# Fitting a helical minibinder to a Fusobacterium antitoxin

The starting design is a 79-residue minibinder of three helices. It lies against a helical surface of its target, a ribbon-helix-helix domain antitoxin from a Fusobacterium toxin-antitoxin system.

Target sequence: MEKNELFEMIMYHLMEEALKEEEKEIEEIFGELNEEQTLYLSDLRKKYFGLGMDIYVSVLNFSKYFRKMAGDVQ

Starting design: MHREKLLSLVKRAVERAVETGSPSAYLEAIAAIYAGGMLEALYVLAETIEDPEKKKRVLEKLDKKEEKIIEIFEEVLNQ

This is the structural model for those sequences.
Amino acid sequence: MEKNELFEMIMYHLMEEALKEEEKEIEEIFGELNEEQTLYLSDLRKKYFGLGMDIYVSVLNFSKYFRKMAGDVQ
Amino acid sequence: MHREKLLSLVKRAVERAVETGSPSAYLEAIAAIYAGGMLEALYVLAETIEDPEKKKRVLEKLDKKEEKIIEIFEEVLNQ
């Protein structure tokens, strides 16, 4: 699973204008970020998106297991 | 700011995607994962702020952003 690649696909192709608005909102909240903060935020965004996707995949696999068990037991 | 609200948002969106299986529900789940992850990243960045008055203002703005995100997804998920 390439979580960073999926993250970049979403950011690059689907959300160009939303990305500009998001960057404006971040500047409104934090002020202008320096380079260290910008790189750190980039890493954090990838980390927490990846964690969210891991949870999502686990829920999907668990749902398949429940459907199989319910069908087998009924 | 409580991680419980973030996890609840993501969990509800994922559960709806699993239950309905529609393409739009999957996209909503991915959007919720993105929004929740981004919000968490912003809170973590805010913890690096050394100026306590600036940190307080940033955290207050992030709290408002979280409330708006929750309202948006509650509206979407109750449709």

Binder helix 2 makes most of the contacts, running from target Tyr56 and Phe49 past Tyr48 to Leu41 and Phe30. Helix 1 rests on target Tyr56 and Val59, while helix 3 covers target Ile29 and Phe30 and forms a salt bridge with Glu25.

All structures and outcomes here come from computer prediction, and none is measured. Each trial changes binder residues in the parent sequence, the best design up to that point.

## Around target Phe30 and Tyr56

Problem, trial 1: What does Ile30Leu + Gly37Tyr + Lys65Tyr do? Ile30 grazes target Phe49 and Tyr56, Gly37 sits near target Tyr48 and Phe49, and Lys65 pairs with target Glu25.

Solution: The calculation disfavors it and finds no reliable placement. Tyrosine may be too large for the glycine's space, and at 65 it cannot form a salt bridge.

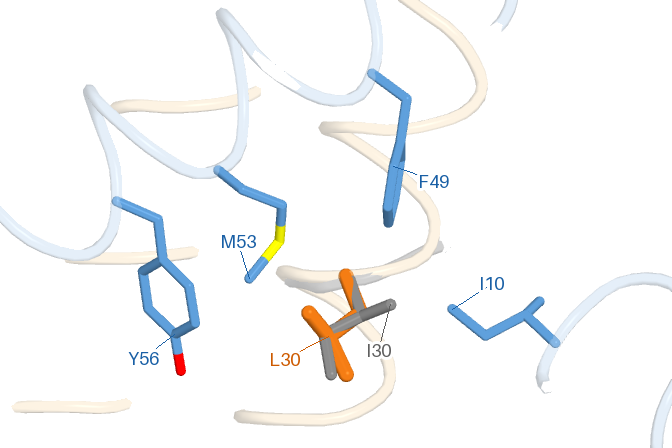
Ile30Leu overlaid on the parent's pose near target Phe49, Met53 and Tyr56, with the old side chain gray, the new one orange and target residues blue. Here and below, any dashes link polar atoms that lie close in one sampled model; the text follows the consensus of the predictions, so the two can differ.

Problem, trial 2: How does Ala17Val + Glu40Arg + Val58Tyr + Leu62Glu fare? Ala17 brushes target Tyr56, Glu40 rests on target Tyr48, and Val58 and Leu62 cover target Ile29 and Phe30.

Solution: It is far inferior by the score, with no dependable pose. A bulky ring and a charge plausibly fit that hydrophobic patch poorly.

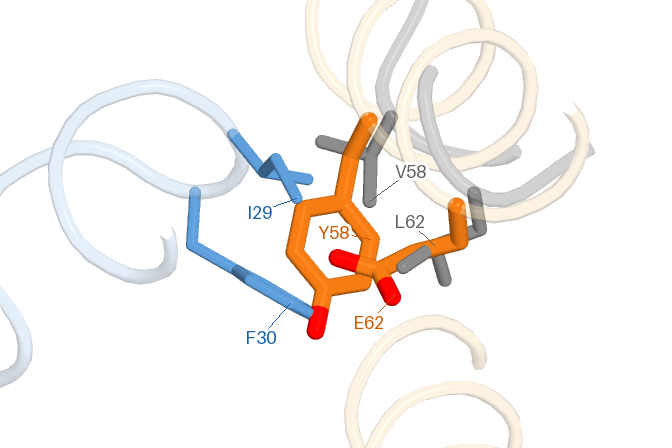
Val58Tyr and Leu62Glu overlaid on the parent's pose beside target Ile29 and Phe30.

Problem, trial 3: What follows from Val14Pro + Ile30Asp + Lys54His? Val14 contacts target Tyr56 and Val59, while Ile30 skims target Phe49 and Tyr56, and Lys54 skims target Phe30.

Solution: This variant is disfavored, and its position is uncertain. Proline probably disturbs helix 1, and aspartate brings charge to a nonpolar surface.

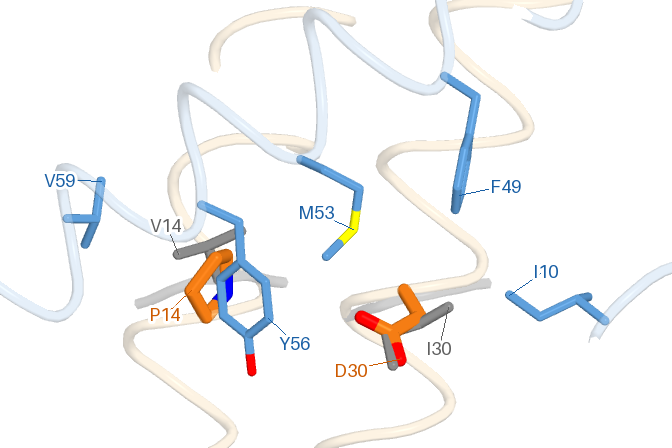
Ile30Asp and Val14Pro overlaid on the parent's pose near target Phe49, Tyr56 and Val59.

Problem, trial 4: What about Lys11Phe + Val14Met + Leu42Tyr? Lys11 has no lasting contact, Val14 lies on target Tyr56 and Val59, and Leu42 meets target Ile26, Phe30 and Leu41.

Solution: The calculation strongly favors it, and it becomes the parent sequence. Tyr42 keeps the leucine's partners, adds target Ile29 and hydrogen-bonds to target Glu25. Met14 lies against target Ile55 and Tyr56, and Phe11 just reaches Ile55. Tyrosine seems suited to a hydrophobic hollow with an acidic rim, though the three changes share the credit.

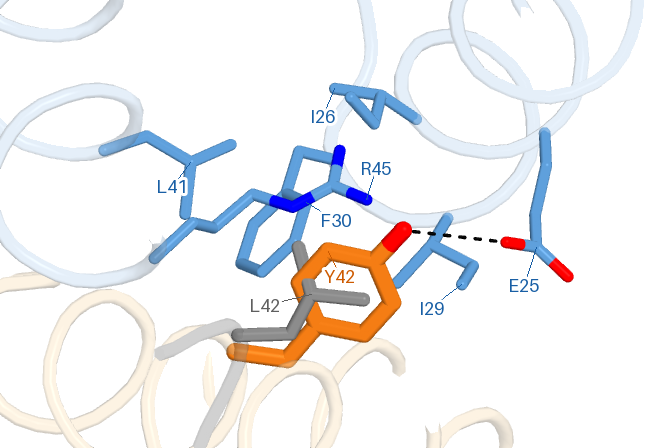
Leu42Tyr among target Glu25, Ile26, Ile29, Phe30 and Leu41.

Problem, trial 5: Where does Tyr26Trp + Leu45Val + Lys61Leu lead? Tyr26 touches target Leu60 and makes a backbone hydrogen bond with target Tyr56. Leu45 sits among target Phe30, Leu33, Tyr40 and Leu41, and Lys61 bonds to the backbone of target Glu28.

Solution: By the score it is much inferior. The binder shifts, Trp26 settles on target Ile55, Tyr56 and Val59, and binder Met14, Ala17 and Ala29 lose Tyr56. The larger ring may displace them. Val45 also loses target Leu33, and Leu61 cannot make the lysine's bond.

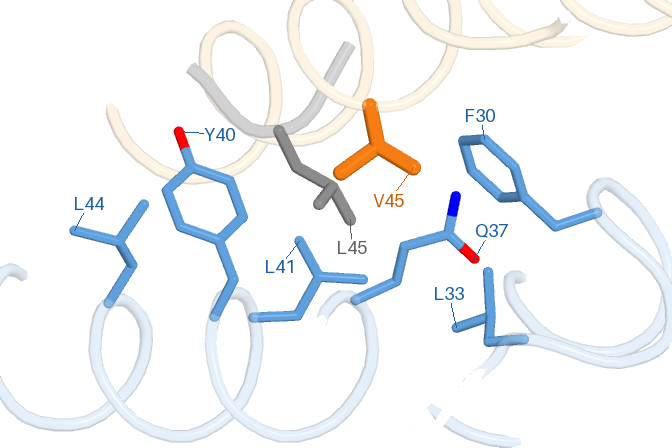
Leu45Val with target Phe30, Leu33, Tyr40 and Leu41.

Problem, trial 6: How does Ala25Ser + Tyr26Phe + Ala46Leu compare? Ala25 grazes target Tyr56, Tyr26 engages target Tyr56 and Leu60, and Ala46 lightly meets target Phe30.

Solution: It is heavily disfavored. Ser25 makes no steady contact, Phe26 rests on target Tyr56 without the hydrogen bond, and Leu46 still only grazes target Phe30. These modest differences do not explain so large a drop.

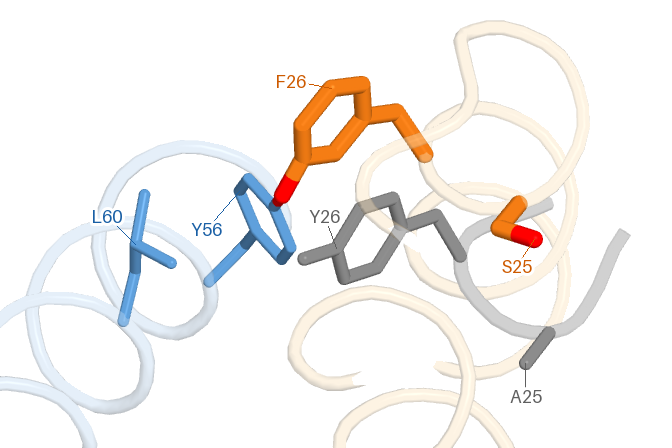
Tyr26Phe and Ala25Ser near target Tyr56 and Leu60.

## Binder Tyr34 and the target's Tyr48 face

Problem, trial 7: What happens with Met14Phe + Tyr34His + Lys65Arg? Met14 contacts target Ile55 and Tyr56, and Lys65 pairs with target Glu25. Tyr34 lies on target Phe49 and hydrogen-bonds to target Glu22 and Arg45.

Solution: The variant is far inferior by the score and has no trustworthy pose. Histidine may be too short to replace the tyrosine's bonds, though the other changes could contribute.

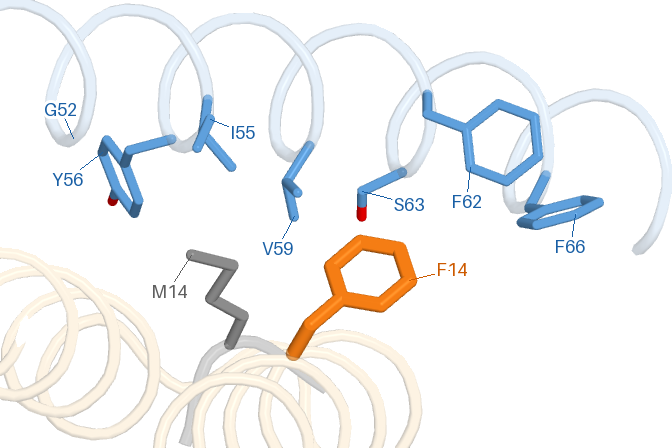
Met14Phe near target Ile55, Tyr56 and Val59.

Problem, trial 8: And Tyr34Ile + Leu45Met + Lys61Thr? Tyr34 bonds to target Glu22 and Arg45, Leu45 fills the pocket by target Phe30 and Leu41, and Lys61 reaches the backbone of target Glu28.

Solution: The calculation strongly disfavors it and settles on no clear arrangement. Isoleucine has no hydroxyl and threonine has little reach, so polar links probably suffer at both sites.

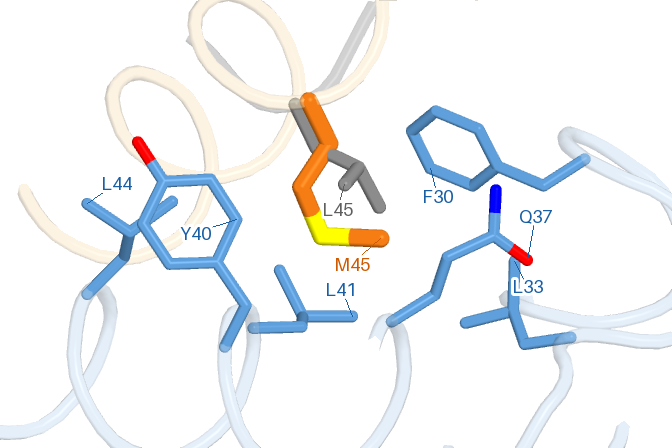
Leu45Met overlaid on the parent's pose among target Phe30, Leu33, Tyr40 and Leu41.

Problem, trial 9: What comes of Tyr34Ser + Glu40Ala + Val44Gln? Tyr34 spans target Glu22, Arg45 and Phe49. Glu40 and Val44 lie on target Tyr48, with Val44 also on target Leu44.

Solution: It too is greatly disfavored. Ala40 keeps target Tyr48, and Gln44 adds hydrogen bonds to target Lys47 and Tyr48, but Ser34 loses all steady contact. Tyr34 is replaced in three poor variants, which suggests that its long, hydroxyl-tipped ring matters.

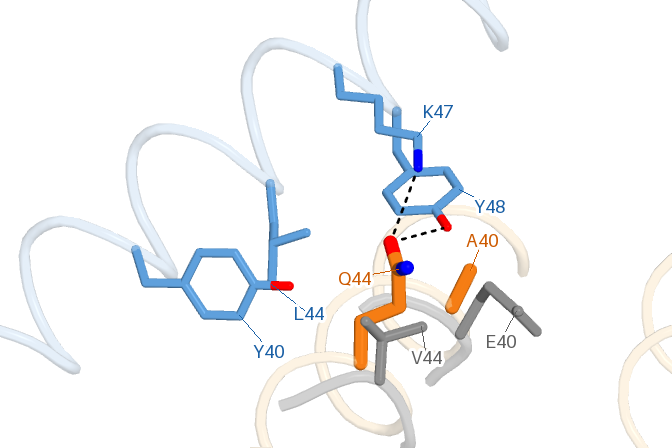
Val44Gln and Glu40Ala beside target Leu44, Lys47 and Tyr48.

Problem, trial 10: How does Glu15Leu + Glu40Leu + Val44Glu do? Glu15 has no steady partner, Glu40 rests on target Tyr48, and Val44 touches target Leu44 and Tyr48.

Solution: It is superior by the score and is carried forward. Leu15 brushes target Val59, Leu40 lies on target Tyr48, and Glu44 keeps the valine's contacts while hydrogen-bonding to Tyr48. A nonpolar side chain for the ring and an acceptor for its hydroxyl plausibly work together.

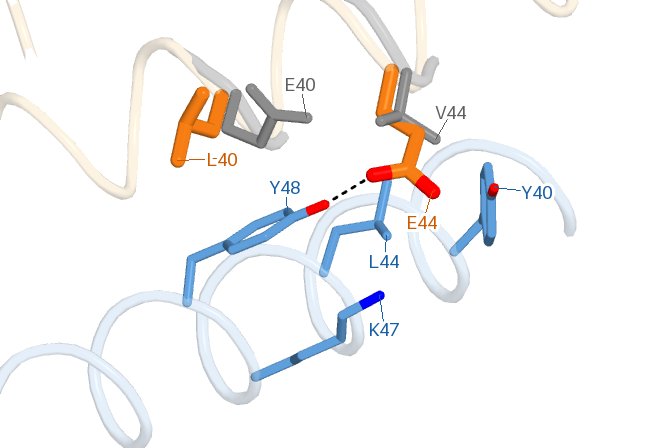
Val44Glu and Glu40Leu with target Leu44, Lys47 and Tyr48.

Problem, trial 11: What is the effect of Ile33Met + Leu40Phe + Glu44Val + Leu45Thr? Ile33 nestles against target Phe49, Gly52, Met53 and Tyr56. Leu40 and Glu44 hold target Tyr48, and Leu45 contacts target Phe30, Leu33, Gln37 and Leu41.

Solution: The calculation disfavors it by a wide margin, leaving the pose unresolved. Valine cannot hydrogen-bond to target Tyr48, and threonine is probably too polar for the pocket at 45.

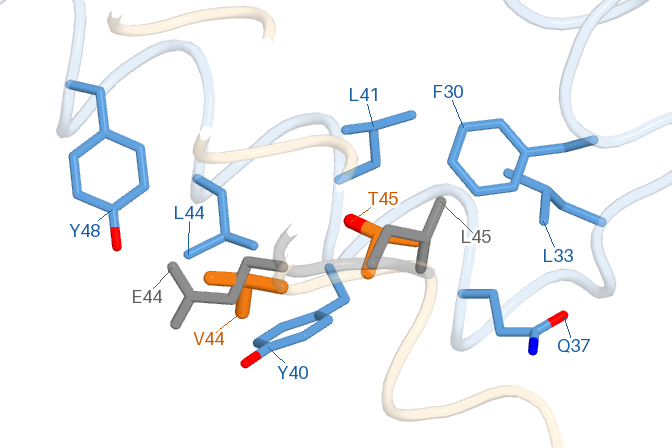
Leu45Thr and Glu44Val near target Phe30, Leu41, Leu44 and Tyr48.

## Along binder helix 2

Problem, trial 12: What does Ala13Leu + Tyr26Glu + Val76Ile bring? Only Tyr26 has steady partners, target Tyr56 and Leu60.

Solution: The score is essentially level, so the parent sequence stays. Glu26 only skims target Tyr56, and Leu13 and Ile76 make no lasting contact. The ring at 26 appears dispensable.

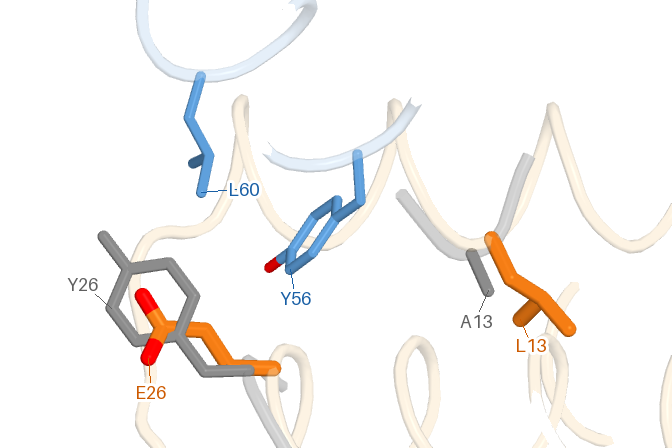
Tyr26Glu and Ala13Leu, with target Tyr56 and Leu60.

Problem, trial 13: How about Met38Lys + Leu45Val + Leu62Phe? Met38 grazes target Glu22 and Glu25, Leu45 occupies the pocket by target Phe30 and Leu33, and Leu62 touches target Ile29.

Solution: The calculation is roughly indifferent, and the changes are not kept. Lys38 forms salt bridges with both target glutamates, while Val45 loses target Leu33 and Phe62 only brushes target Ile29. Better charge pairing may offset looser packing.

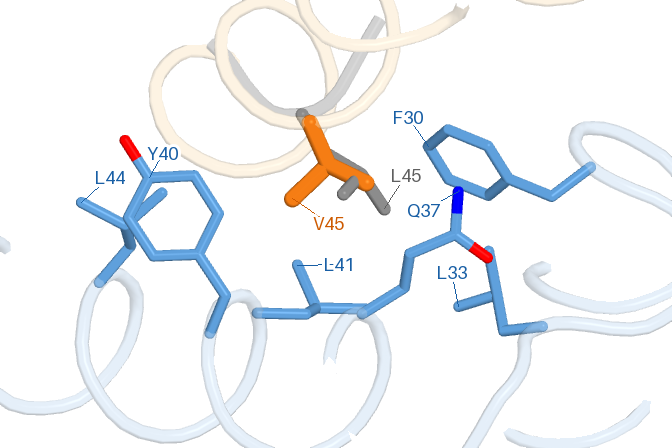
Leu45Val in the pocket of target Phe30, Leu33, Tyr40 and Leu41.

Problem, trial 14: Where does Ile30Val + Ile33Met + Lys65His land? Both isoleucines contact target Phe49, Met53 and Tyr56, and Lys65 pairs with target Glu25.

Solution: It is far inferior by the score. Val30 loses contact, Met33 holds only target Gly52 and Met53, and His65 trades the salt bridge for a hydrogen bond. Uncovering the target's aromatic rings is a likely cost.

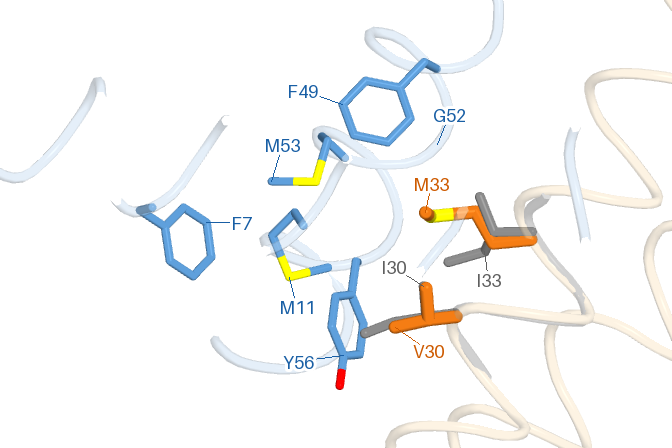
Ile33Met and Ile30Val near target Phe49, Gly52, Met53 and Tyr56.

Problem, trial 15: What results from Tyr26Ile + Ala29Leu + Glu44Asn? Tyr26 and Ala29 meet target Tyr56, and Glu44 engages target Leu44 and Tyr48.

Solution: The variant is strongly disfavored. Ile26 touches target Tyr56, but Leu29 moves to target Ile55, whose contact with binder Met14 disappears. Asn44 merely grazes target Tyr40. Leucine may crowd the alanine's slot, and asparagine may lack the needed reach.

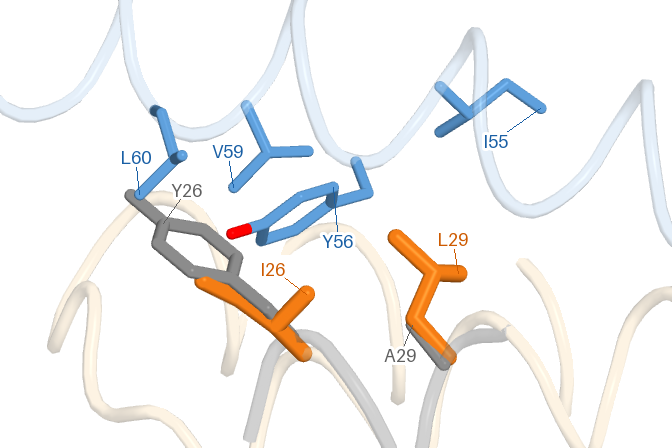
Tyr26Ile and Ala29Leu near target Ile55 and Tyr56, with the old binder overlaid on the new pose.

Problem, trial 16: How does Met14His + Ile30Leu + Ala41Leu perform? Met14 lies on target Ile55 and Tyr56, Ile30 on target Phe49, Met53 and Tyr56, and Ala41 on target Leu44 and Arg45.

Solution: The score places it far below the parent sequence. The pose shifts, His14 loses contact and Leu30 moves to target Val59. Binder Leu41 gains target Leu41 and Tyr48, but its bulk may push the helix out of place.

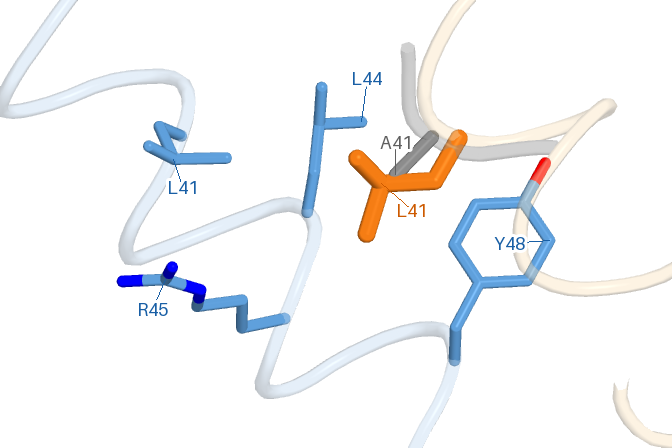
Ala41Leu against target Leu41, Leu44, Arg45 and Tyr48.

## The flanks of the interface

Problem, trial 17: What does Ala13Leu + Ala25Ser + Tyr26Glu + Ile69Leu give? Ala13 and Ile69 lack steady partners, Ala25 grazes target Tyr56, and Tyr26 engages target Tyr56 and Leu60.

Solution: The calculation favors it, making it the parent sequence. Among the new residues only Glu26 touches the target, and lightly, at Tyr56. Elsewhere, binder Phe11 gains target Val59, and binder Tyr34 and Met38 settle on target Arg45. The changes' own contacts do not explain the gain, which may come from a subtle repositioning of the helices.

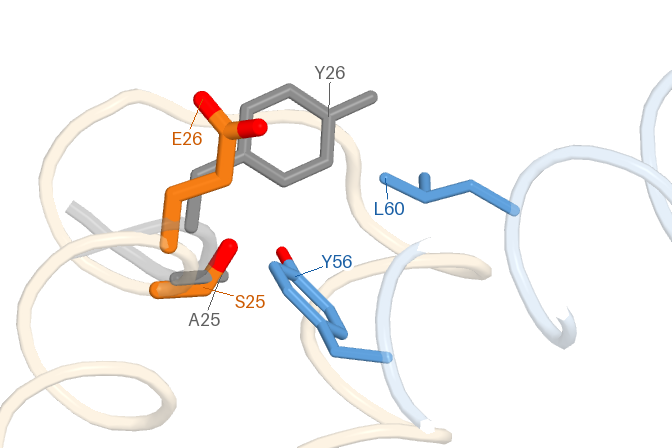
Tyr26Glu and Ala25Ser beside target Tyr56 and Leu60.

Problem, trial 18: What about Glu44Asp + Ile49Leu + Leu62Phe? Glu44 now hydrogen-bonds to target Tyr40 and Tyr48 and pairs with target Lys47. Ile49, in a loop, touches target Phe30, and Leu62 touches target Ile29.

Solution: It is inferior by the score. Leu49 keeps its contact and Phe62 adds target Ile26 and Phe30, but Asp44 loses the links to target Tyr40 and Lys47. Aspartate, one carbon shorter, probably cannot reach them.

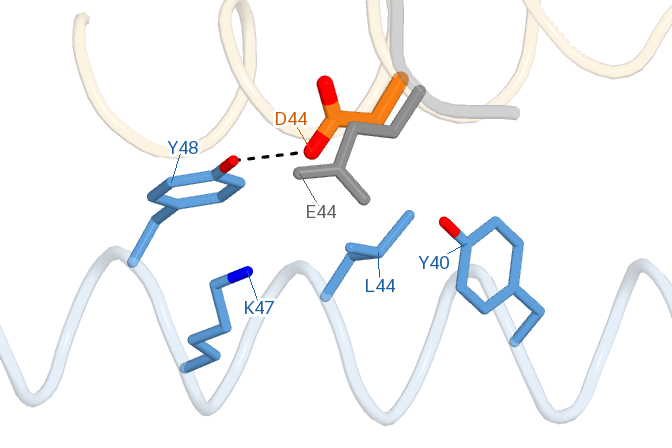
Glu44Asp with target Tyr40, Leu44, Lys47 and Tyr48.

Problem, trial 19: How does Leu15Gln + Glu26Tyr + Leu45Phe turn out? Leu15 brushes target Val59, Glu26 brushes target Tyr56, and Leu45 sits among target Phe30, Leu33, Gln37 and Leu41.

Solution: The calculation disfavors it. Gln15 loses contact and Tyr26 only skims the target. Phe45 adds target Tyr40 and Leu44, but binder Ile49 loses target Phe30, so the ring may crowd its neighbor.

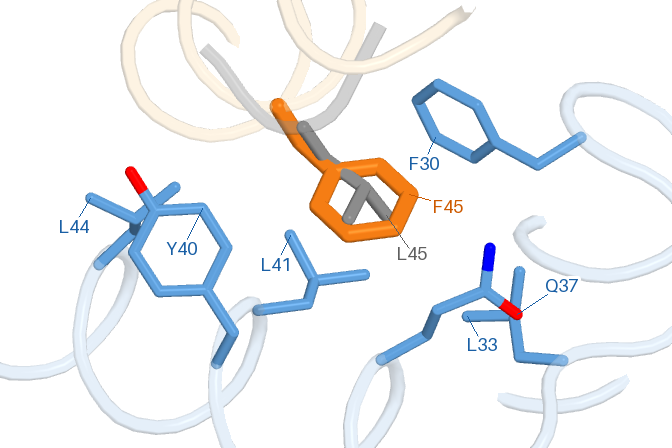
Leu45Phe among target Phe30, Leu33, Tyr40, Leu41 and Leu44.

## What this target wants

The best design is that of trial 17, which also carries the changes from trials 4 and 10. It is far superior to the start by the score, and its interface is predicted with confidence.

Final design: MHREKLLSLVFRLMLRAVETGSPSSELEAIAAIYAGGMLLAYYELAETIEDPEKKKRVLEKLDKKEEKLIEIFEEVLNQ

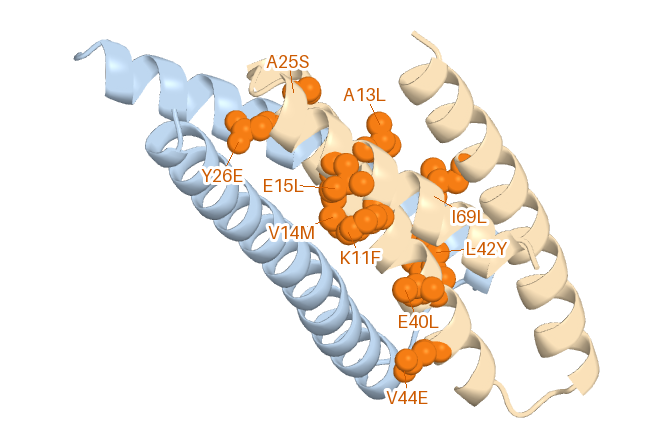
The final complex, with the target pale blue, the binder pale orange and side chains that differ from the start as orange spheres.

Because changes come in groups, lessons about single positions are inferences. The predictions favor hydrophobic cover at both ends of the site. Binder Phe11, Met14, Ile30 and Ile33 cover the target surface from Phe49 to Val59, while binder Leu45, Ile49, Val58 and Leu62 gather around target Ile29 and Phe30.

They also favor side chains that combine packing with polar reach. Binder Tyr34 bonds to target Glu22, and binder Tyr42 to target Glu25. Binder Glu44 links target Tyr40, Lys47 and Tyr48, with binder Leu40 on the Tyr48 ring. Lysines at binder 61 and 65 serve the backbone of target Glu28 and the charge of target Glu25.

The predictions weigh against replacing binder Tyr34, shortening Glu44, enlarging the close-set Gly37, Ala29 and Ala41, or putting proline in helix 1 or charge on the hydrophobic patches. Larger side chains that touch more of the target are not necessarily favored, especially when their neighbors lose contact.